Ribosome-binding factor A is a bacterial protein that assists maturation of the small ribosomal subunit. The site considered here comprised a set of strands, a neighboring helical surface and several loops.

Target sequence: METQRQKKISSLIQKEVANLISADLRRGGSKNLVISVTQARVSPDLSLCKIYLSIFPSKVSSENLSLIQSNAPRIKHDLSGVLKNHLRKVPELAFFLDDSLDYIDSVEDSIQNPDNPIRG

Starting nanobody sequence: QVQLQESGGGLVQPGGSLRLSCAASGSISSDNDMGWYRQAPGKQREPVAISLSDGSGVYAEPVKGRFTISRDNAQNKVYLQMNSLKPEDTAVYYCWLYDLGTARHSWGQGTQVTVSS

Folding the sequences together gives this model.
Amino acid sequence: METQRQKKISSLIQKEVANLISADLRRGGSKNLVISVTQARVSPDLSLCKIYLSIFPSKVSSENLSLIQSNAPRIKHDLSGVLKNHLRKVPELAFFLDDSLDYIDSVEDSIQNPDNPIRG
Amino acid sequence: QVQLQESGGGLVQPGGSLRLSCAASGSISSDNDMGWYRQAPGKQREPVAISLSDGSGVYAEPVKGRFTISRDNAQNKVYLQMNSLKPEDTAVYYCWLYDLGTARHSWGQGTQVTVSS
């Protein structure tokens, strides 16, 4: 269960990370893959945010996940401007592939979105 | 919210063709990706083909050269032309939209494609 503040912060992070990833792909001319942010979940103490990604085609998913994770400090830095009026400190970011939906955070997702297994 | 409506599914013989259509309605940012996922019996839903807002497409390996995705941005529609269909293409095909302005995902209800002799 997320508090109202957790939901607000998670939503802001999801939107801004999605924008940052999309901008990097389009600037680099990458038309051979699609990356979407399916979910962001910030911890109750707001110290960590788990970010779930769908990467297509699947054969490049591990490589691109690793690249995004290695770029997490830059993404965190870029988030600081967006989050400065909401948090004193930007959460640490951890990135995961969205191929284990229900078994990572299953209770909330199965109750709220039973017909959409990839929950945004 | 966004609503997606698929059409064009059906039963077809191997080697045949089908054209799927999906219309999106509701509040949608101009920068969005649209495409198709499929789910075969006993399998997880998987992406098939996705069109970026500029019309360029990304394809799953098993469908490259056989399927072509296209879109009409003015009408918020996406199309999947499926040629040289194989029994392995049998699945429920779901329209999908990712709104880059809101980071929201939307799904259609699915249309059945069955390839059987």
């Amino acid at each position: 269960m997320e508090t109202q503040r957790q939901k607000k912060i998670s939503s802001l992070i999801q939107k801004e990370v999605a924008n940052l990833i999309s901008a990097d792909l389009r600037r680099g001319g990458s038309k051979n893959l699609v990356i979407s942010v399916t979910q962001a979940r910030v911890s109750p103490d707001l110290s960590l945010c788990k970010i779930y990604l769908s990467i297509f085609p699947s054969k490049v998913s591990s490589e691109n996940l690793s690249l995004i994770q290695s770029n997490a400090p830059r993404i965190k830095h870029d988030l600081s401007g967006v989050l400065k009026n909401h948090l004193r400190k930007v959460p640490e970011l951890a990135f995961f592939l969205d191929d284990s939906l229900d078994y990572i955070d299953s209770v909330e997702d199965s109750i709220q979105n039973p017909d959409n297994p990839i929950r945004g | 919210q966004v609503q997606l409506q698929e059409s064009g599914g059906g039963l077809v013989q191997p080697g045949g063709s089908l054209r799927l259509s999906c219309a999106a309605s509701g509040s949608i940012s101009s920068d969005n990706d649209m495409g198709w996922y499929r789910q075969a019996p006993g399998k997880q839903r998987e992406p098939v083909a996705i069109s970026l807002s500029d019309g360029s497409g990304v394809y799953a390996e098993p469908v490259k050269g056989r399927f072509t995705i296209s879109r009409d941005n003015a009408q918020n529609k996406v199309y999947l032309q499926m040629n040289s269909l194989k029994p392995e293409d049998t699945a429920v095909y779901y329209c999908w939209l990712y709104d880059l302005g809101t980071a929201r995902h939307s799904w259609g209800q699915g249309t059945q494609v069955t390839v059987s002799s």

All structures and binding effects described here were predicted by computation, and none was measured. Residues are numbered sequentially along each chain, not by an antibody scheme.

At the outset, the nanobody's CDR1 formed salt bridges with target Arg26, CDR2 covered target Val34 and Phe56, and CDR3 lay along the target strand from Ser36 to Thr38.

The first mutant combined Asp54Ser with Tyr98Thr, and its predicted binding was much weaker than that of the starting design. In CDR2, Asp54 had formed a salt bridge with target Lys31. In CDR3, Tyr98 had rested against target Ser36 and hydrogen-bonded to the backbone of Val37. The mutant could not be placed reliably, and losing either the charge or the long aromatic side chain may have been responsible.

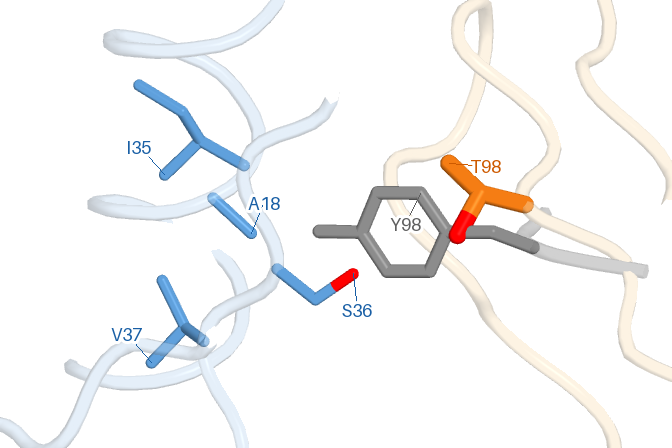
Tyr98Thr, with the old side chain in gray, the new one in orange, and target Ala18, Ile35, Ser36 and Val37 in blue. Here and below, any dashes link polar atoms that lie close in one sampled model; the text counts only contacts that most of the models share.

Arg104Gln, in CDR3, was predicted to be beneficial, and this mutant became the best design so far. The mutation removed a positive charge, but neither side chain made a lasting contact with the target, so the contacts did not explain the gain.

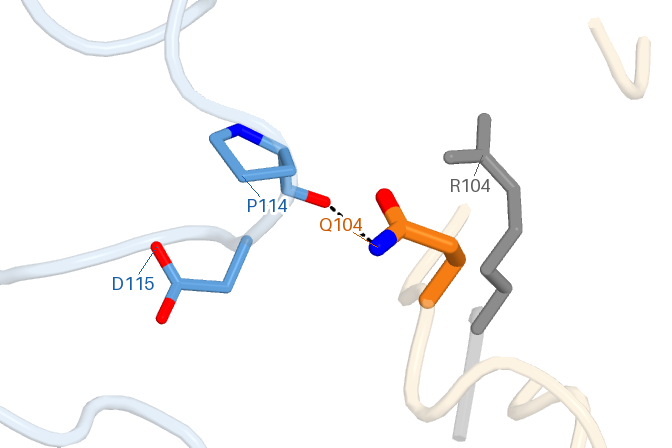
Arg104Gln, shown with target Pro114 and Asp115.

His105Asp, at the next CDR3 position, weakened predicted binding and was discarded. The histidine had hydrogen-bonded to the backbone of target Val37 and lain against Thr38 and Leu101, whereas aspartate held no consistent contact. A short, charged side chain was probably a poor substitute for a ring that could both pack and hydrogen-bond.

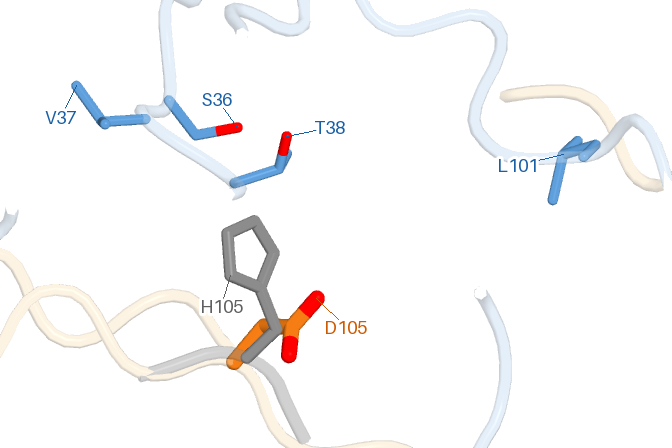
His105Asp beside target Ser36, Val37, Thr38 and Leu101.

Together, Asp31Met in CDR1 and Val58Met in CDR2 were predicted to be highly deleterious. Asp31 had paired with target Arg26, while Val58 had nestled among target Asn32, Val34, Phe56 and Pro57. No dependable model of the complex emerged. The lost charge and the longer side chain at position 58 were both plausible causes.

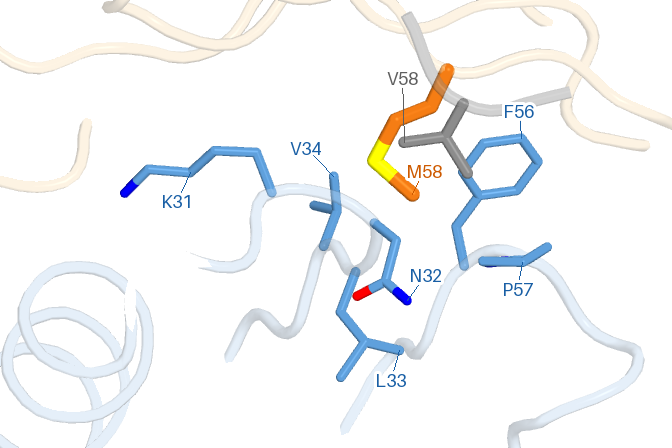
Val58Met among target Asn32, Val34, Phe56 and Pro57.

With Val58Arg alone, predicted binding was much weaker. Valine's contacts with the largely nonpolar patch around target Val34, Phe56 and Pro57 gave way to an uncertain binding orientation. Arginine was presumably too long for this patch, and its charge costly to bury.

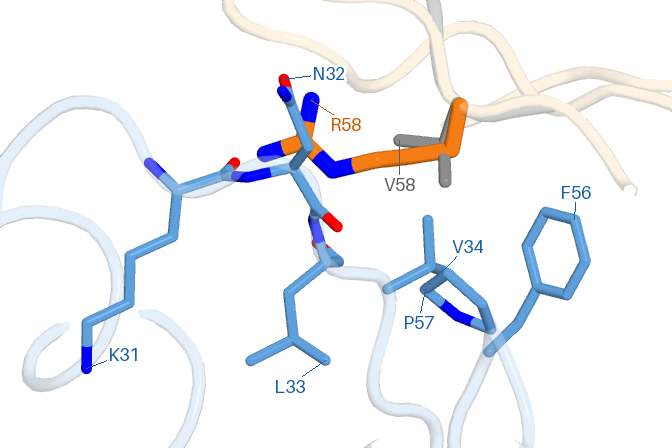
Val58Arg overlaid on the earlier design's pose, with target Val34, Phe56 and Pro57.

Val58Ile was predicted to be harmful, though less so. Isoleucine retained valine's contacts with target Asn32, Val34, Phe56 and Pro57 and also reached Leu33. Since broader contact brought no benefit, the patch may already have been well filled by valine, which was kept.

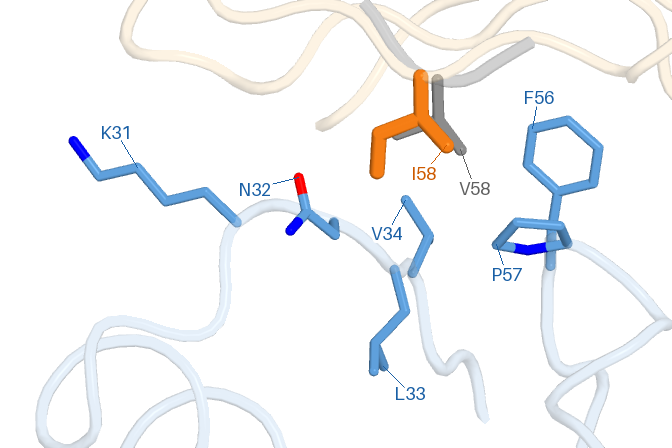
Val58Ile among target Asn32, Leu33, Val34, Phe56 and Pro57.

Leu52Ile, also in CDR2, strengthened predicted binding and was carried forward. Leucine had only grazed target Lys31, Leu33 and Val34, whereas isoleucine settled against Lys31. The two side chains are isomers, so the gain probably came from shape: branching nearer the backbone may have suited the hydrocarbon portion of the lysine.

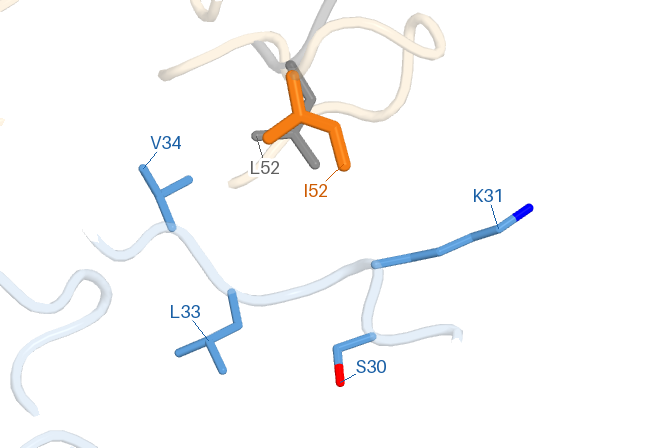
Leu52Ile beside target Ser30, Lys31, Leu33 and Val34.

The adjacent CDR2 mutations Ser56Pro and Gly57Ser were predicted to be very harmful. Ser56 had brushed target Lys31, and proline made fuller contact with it, while position 57 lost its light touch on target Asn32. Binder Ile52 also gained contact with target Val34. These shifts did not account for so large a loss. Adding proline and removing glycine both restrict the backbone, which may have strained the loop.

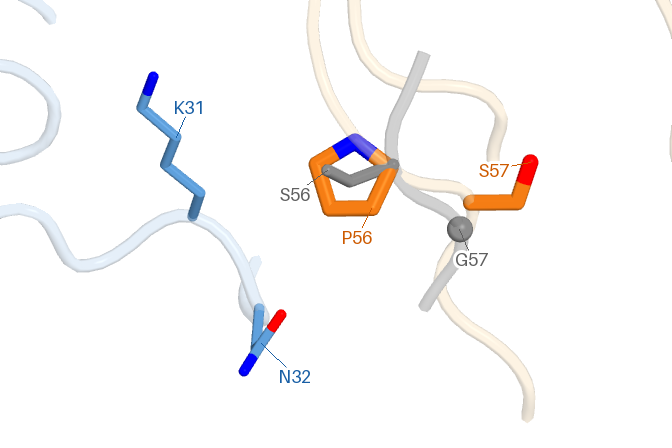
Ser56Pro and Gly57Ser beside target Lys31 and Asn32.

Trp96Tyr and Leu100Phe, both in CDR3, gave stronger predicted binding and joined Arg104Gln and Leu52Ile in the best design so far. Trp96 had skimmed target Val34 and Ser36, and tyrosine skimmed only Ser36. Leu100 had scarcely reached target Asn19, Ser22 and Arg26, but phenylalanine lay against Ala18 and Ser22 on the helix.

Elsewhere, binder Asp31 gained a hydrogen bond to target Ser22, and binder Val58 and Tyr98 gained packing against target Leu33 and Val37, respectively. Binder Ile50 lost contact with target Phe56, and binder His105 lost its hydrogen bond to the target Val37 backbone. A flat ring covering small helical side chains was a plausible source of the gain, although neither mutation was tested alone.

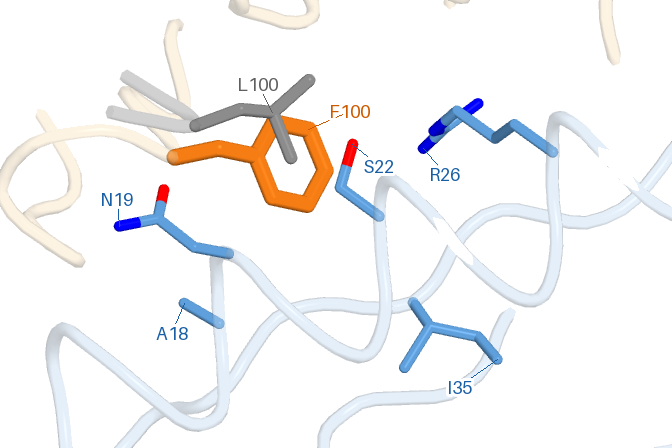
Leu100Phe beside target Ala18, Asn19, Ser22 and Arg26.

On this new background, His105Gln made predicted binding much weaker. The histidine had been hydrogen-bonding to target Ser36 and leaning on Thr38, and with glutamine the complex had no well-defined arrangement. Glutamine can also donate and accept hydrogen bonds, which suggested that the ring's shape mattered as well as its polarity.

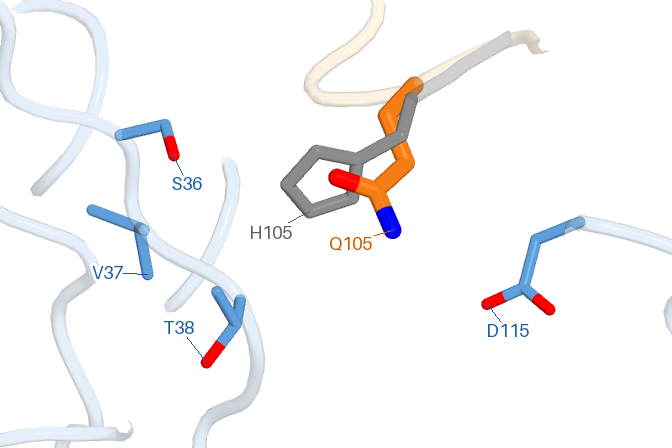
His105Gln overlaid on the earlier design's pose, with target Ser36, Val37 and Thr38.

The mutant carrying Tyr59Val and Tyr98Gln was predicted to bind far more weakly. Tyr59, in CDR2, had made only glancing contact with target Phe56, whereas Tyr98 had covered target Ser36 and Val37 and hydrogen-bonded to the latter's backbone. The new contacts could not be established. Loss of Tyr98 seemed the likelier cause, but the effects were not separated.

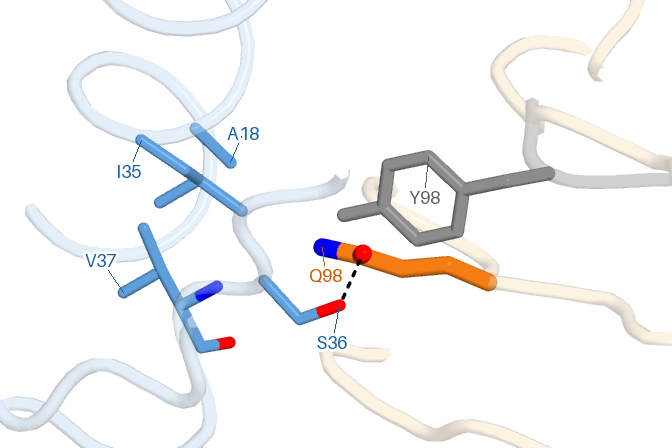
Tyr98Gln beside target Ala18, Ile35, Ser36 and Val37.

Pairing Tyr96Arg with Tyr98Val was predicted to be strongly deleterious. Arginine brought a charge to a position that had lightly touched target Ser36, and valine lacked the reach and hydroxyl group that Tyr98 had presented to the strand. Either could explain why no convincing complex was obtained.

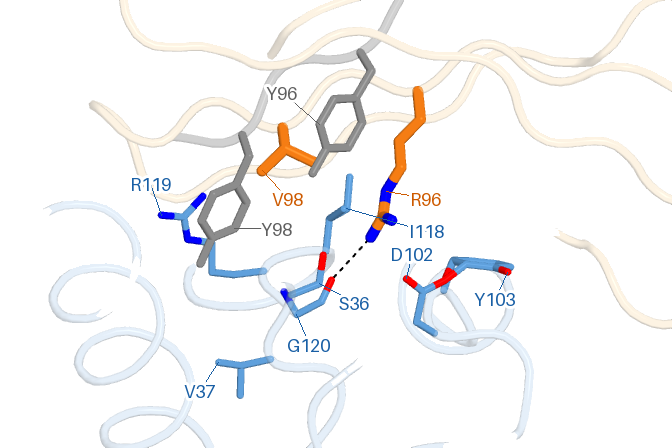
Tyr98Val and Tyr96Arg, with target residues including Ser36, Val37 and Asp102.

Tyr98Arg by itself sharply weakened predicted binding. Where tyrosine had fitted against target Ser36 and Val37, arginine left the nanobody's placement unresolved. This single mutation isolated position 98 and suggested that length and hydrogen-bond donors could not replace a rigid, uncharged ring along the strand.

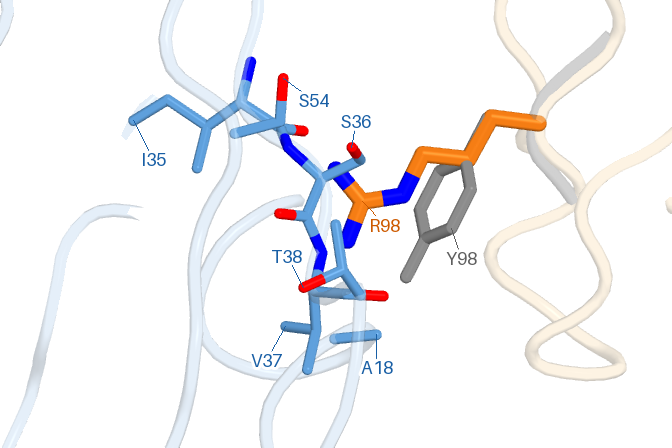
Tyr98Arg overlaid on the earlier design's pose, with target Ile35 through Thr38.

Ile50Met, in CDR2, was predicted to be very harmful. Isoleucine had pressed against target Val34, and no trustworthy contacts could be assigned to methionine. Both are hydrophobic, so the compact, branched shape probably suited this surface better than a longer, flexible chain.

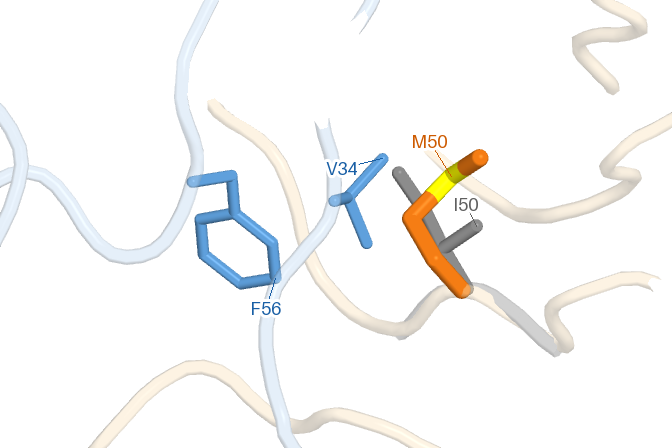
Ile50Met overlaid on the earlier design's pose, with target Val34 and Phe56.

With Asp54Glu and Tyr96His, predicted binding was far weaker. Binder Asp54 no longer had a steady partner by this stage, and Tyr96 only grazed target Ser36. The mutant's orientation was uncertain, and these sparse contacts offered little explanation for the loss.

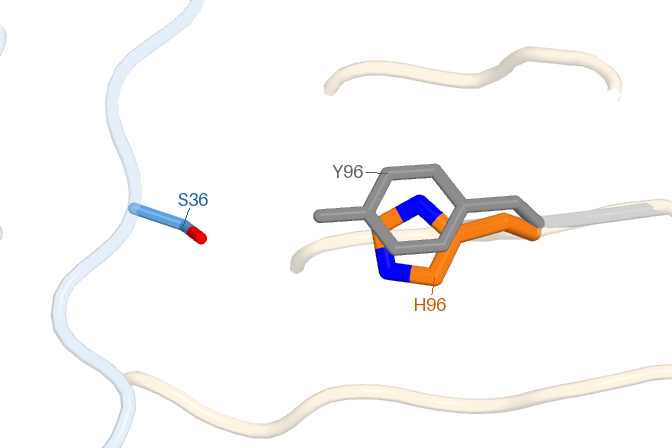
Tyr96His overlaid on the earlier design's pose, with target Ser36.

His105Thr was predicted to be highly deleterious. Histidine had engaged both target Ser36 and Thr38, whereas the threonine mutant yielded no reliable binding geometry. Threonine offers a hydroxyl group but, like aspartate and glutamine, probably could not reproduce the ring's fit.

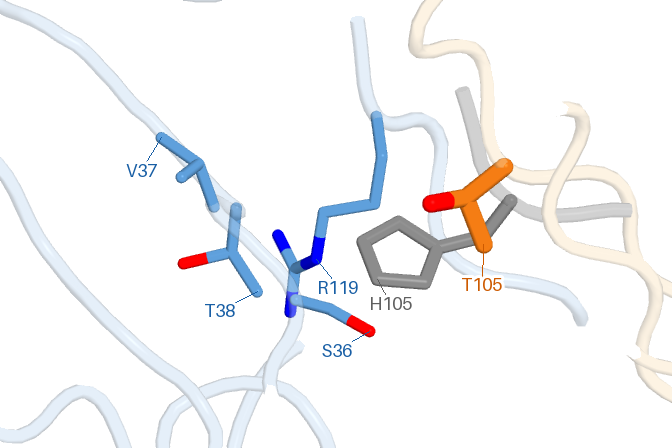
His105Thr with target Ser36, Val37, Thr38 and Arg119.

Combining Ile52Thr with His105Met greatly weakened predicted binding. Ile52 had by then only brushed target Leu33 and Val34, while His105 had hydrogen-bonded to target Ser36 and contacted Thr38. The mutant could not be positioned with confidence. Losing the polar ring fitted the earlier results at position 105, although the smaller, more polar residue at 52 may have contributed.

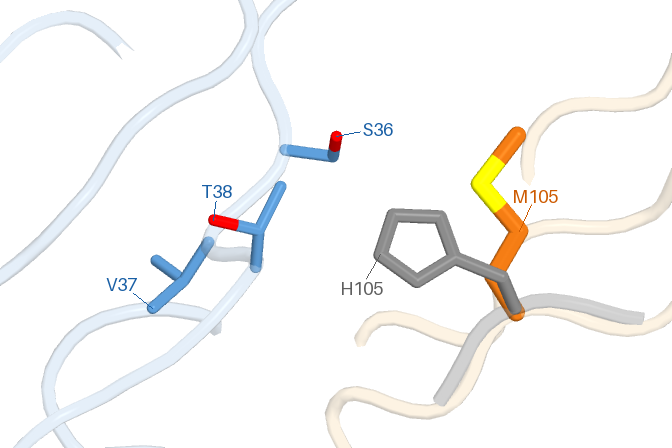
His105Met overlaid on the earlier design's pose, with target Ser36, Val37 and Thr38.

The best design overall carried Leu52Ile, Trp96Tyr, Leu100Phe and Arg104Gln. Its predicted binding was much stronger than that of the starting nanobody, and its interface was modelled with moderate confidence.

Final sequence: QVQLQESGGGLVQPGGSLRLSCAASGSISSDNDMGWYRQAPGKQREPVAISISDGSGVYAEPVKGRFTISRDNAQNKVYLQMNSLKPEDTAVYYCYLYDFGTAQHSWGQGTQVTVSS

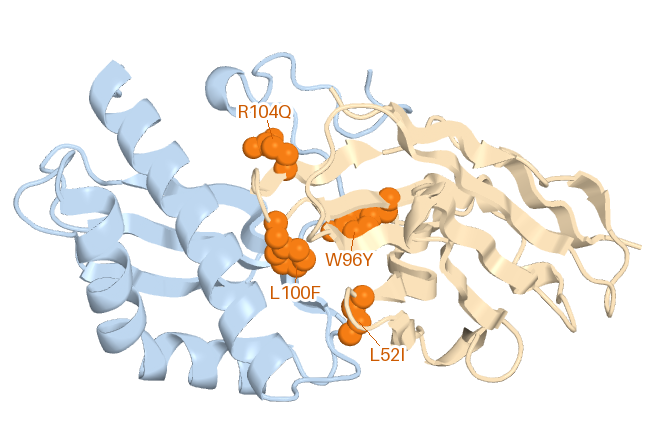
The final complex, with the target in pale blue, the nanobody in pale orange and the mutated side chains as orange spheres.

The predictions favored a binder that met the target strand from Ser36 to Thr38 with rings able to both pack and hydrogen-bond, namely Tyr98 and His105. At the nonpolar patch around target Val34 and Phe56, they favored compact, branched side chains: Ile50 and Val58, with Ile52 at the margin. Binder Phe100 against the target helix was favored in combination with Tyr96, and glutamine was preferred to arginine at position 104. Binder Pro47 and Ala60 also contacted target Phe56, and binder Glu61 paired with target Lys59, but these positions were never varied.

The predictions argued against charged replacements at binder positions 58, 98 and 105, longer side chains at 50 and 58, and the proline and serine pair at 56 and 57. Above all, they favored keeping the shapes that fitted the strand and the nonpolar patch, where even chemically similar substitutes weakened modelled binding.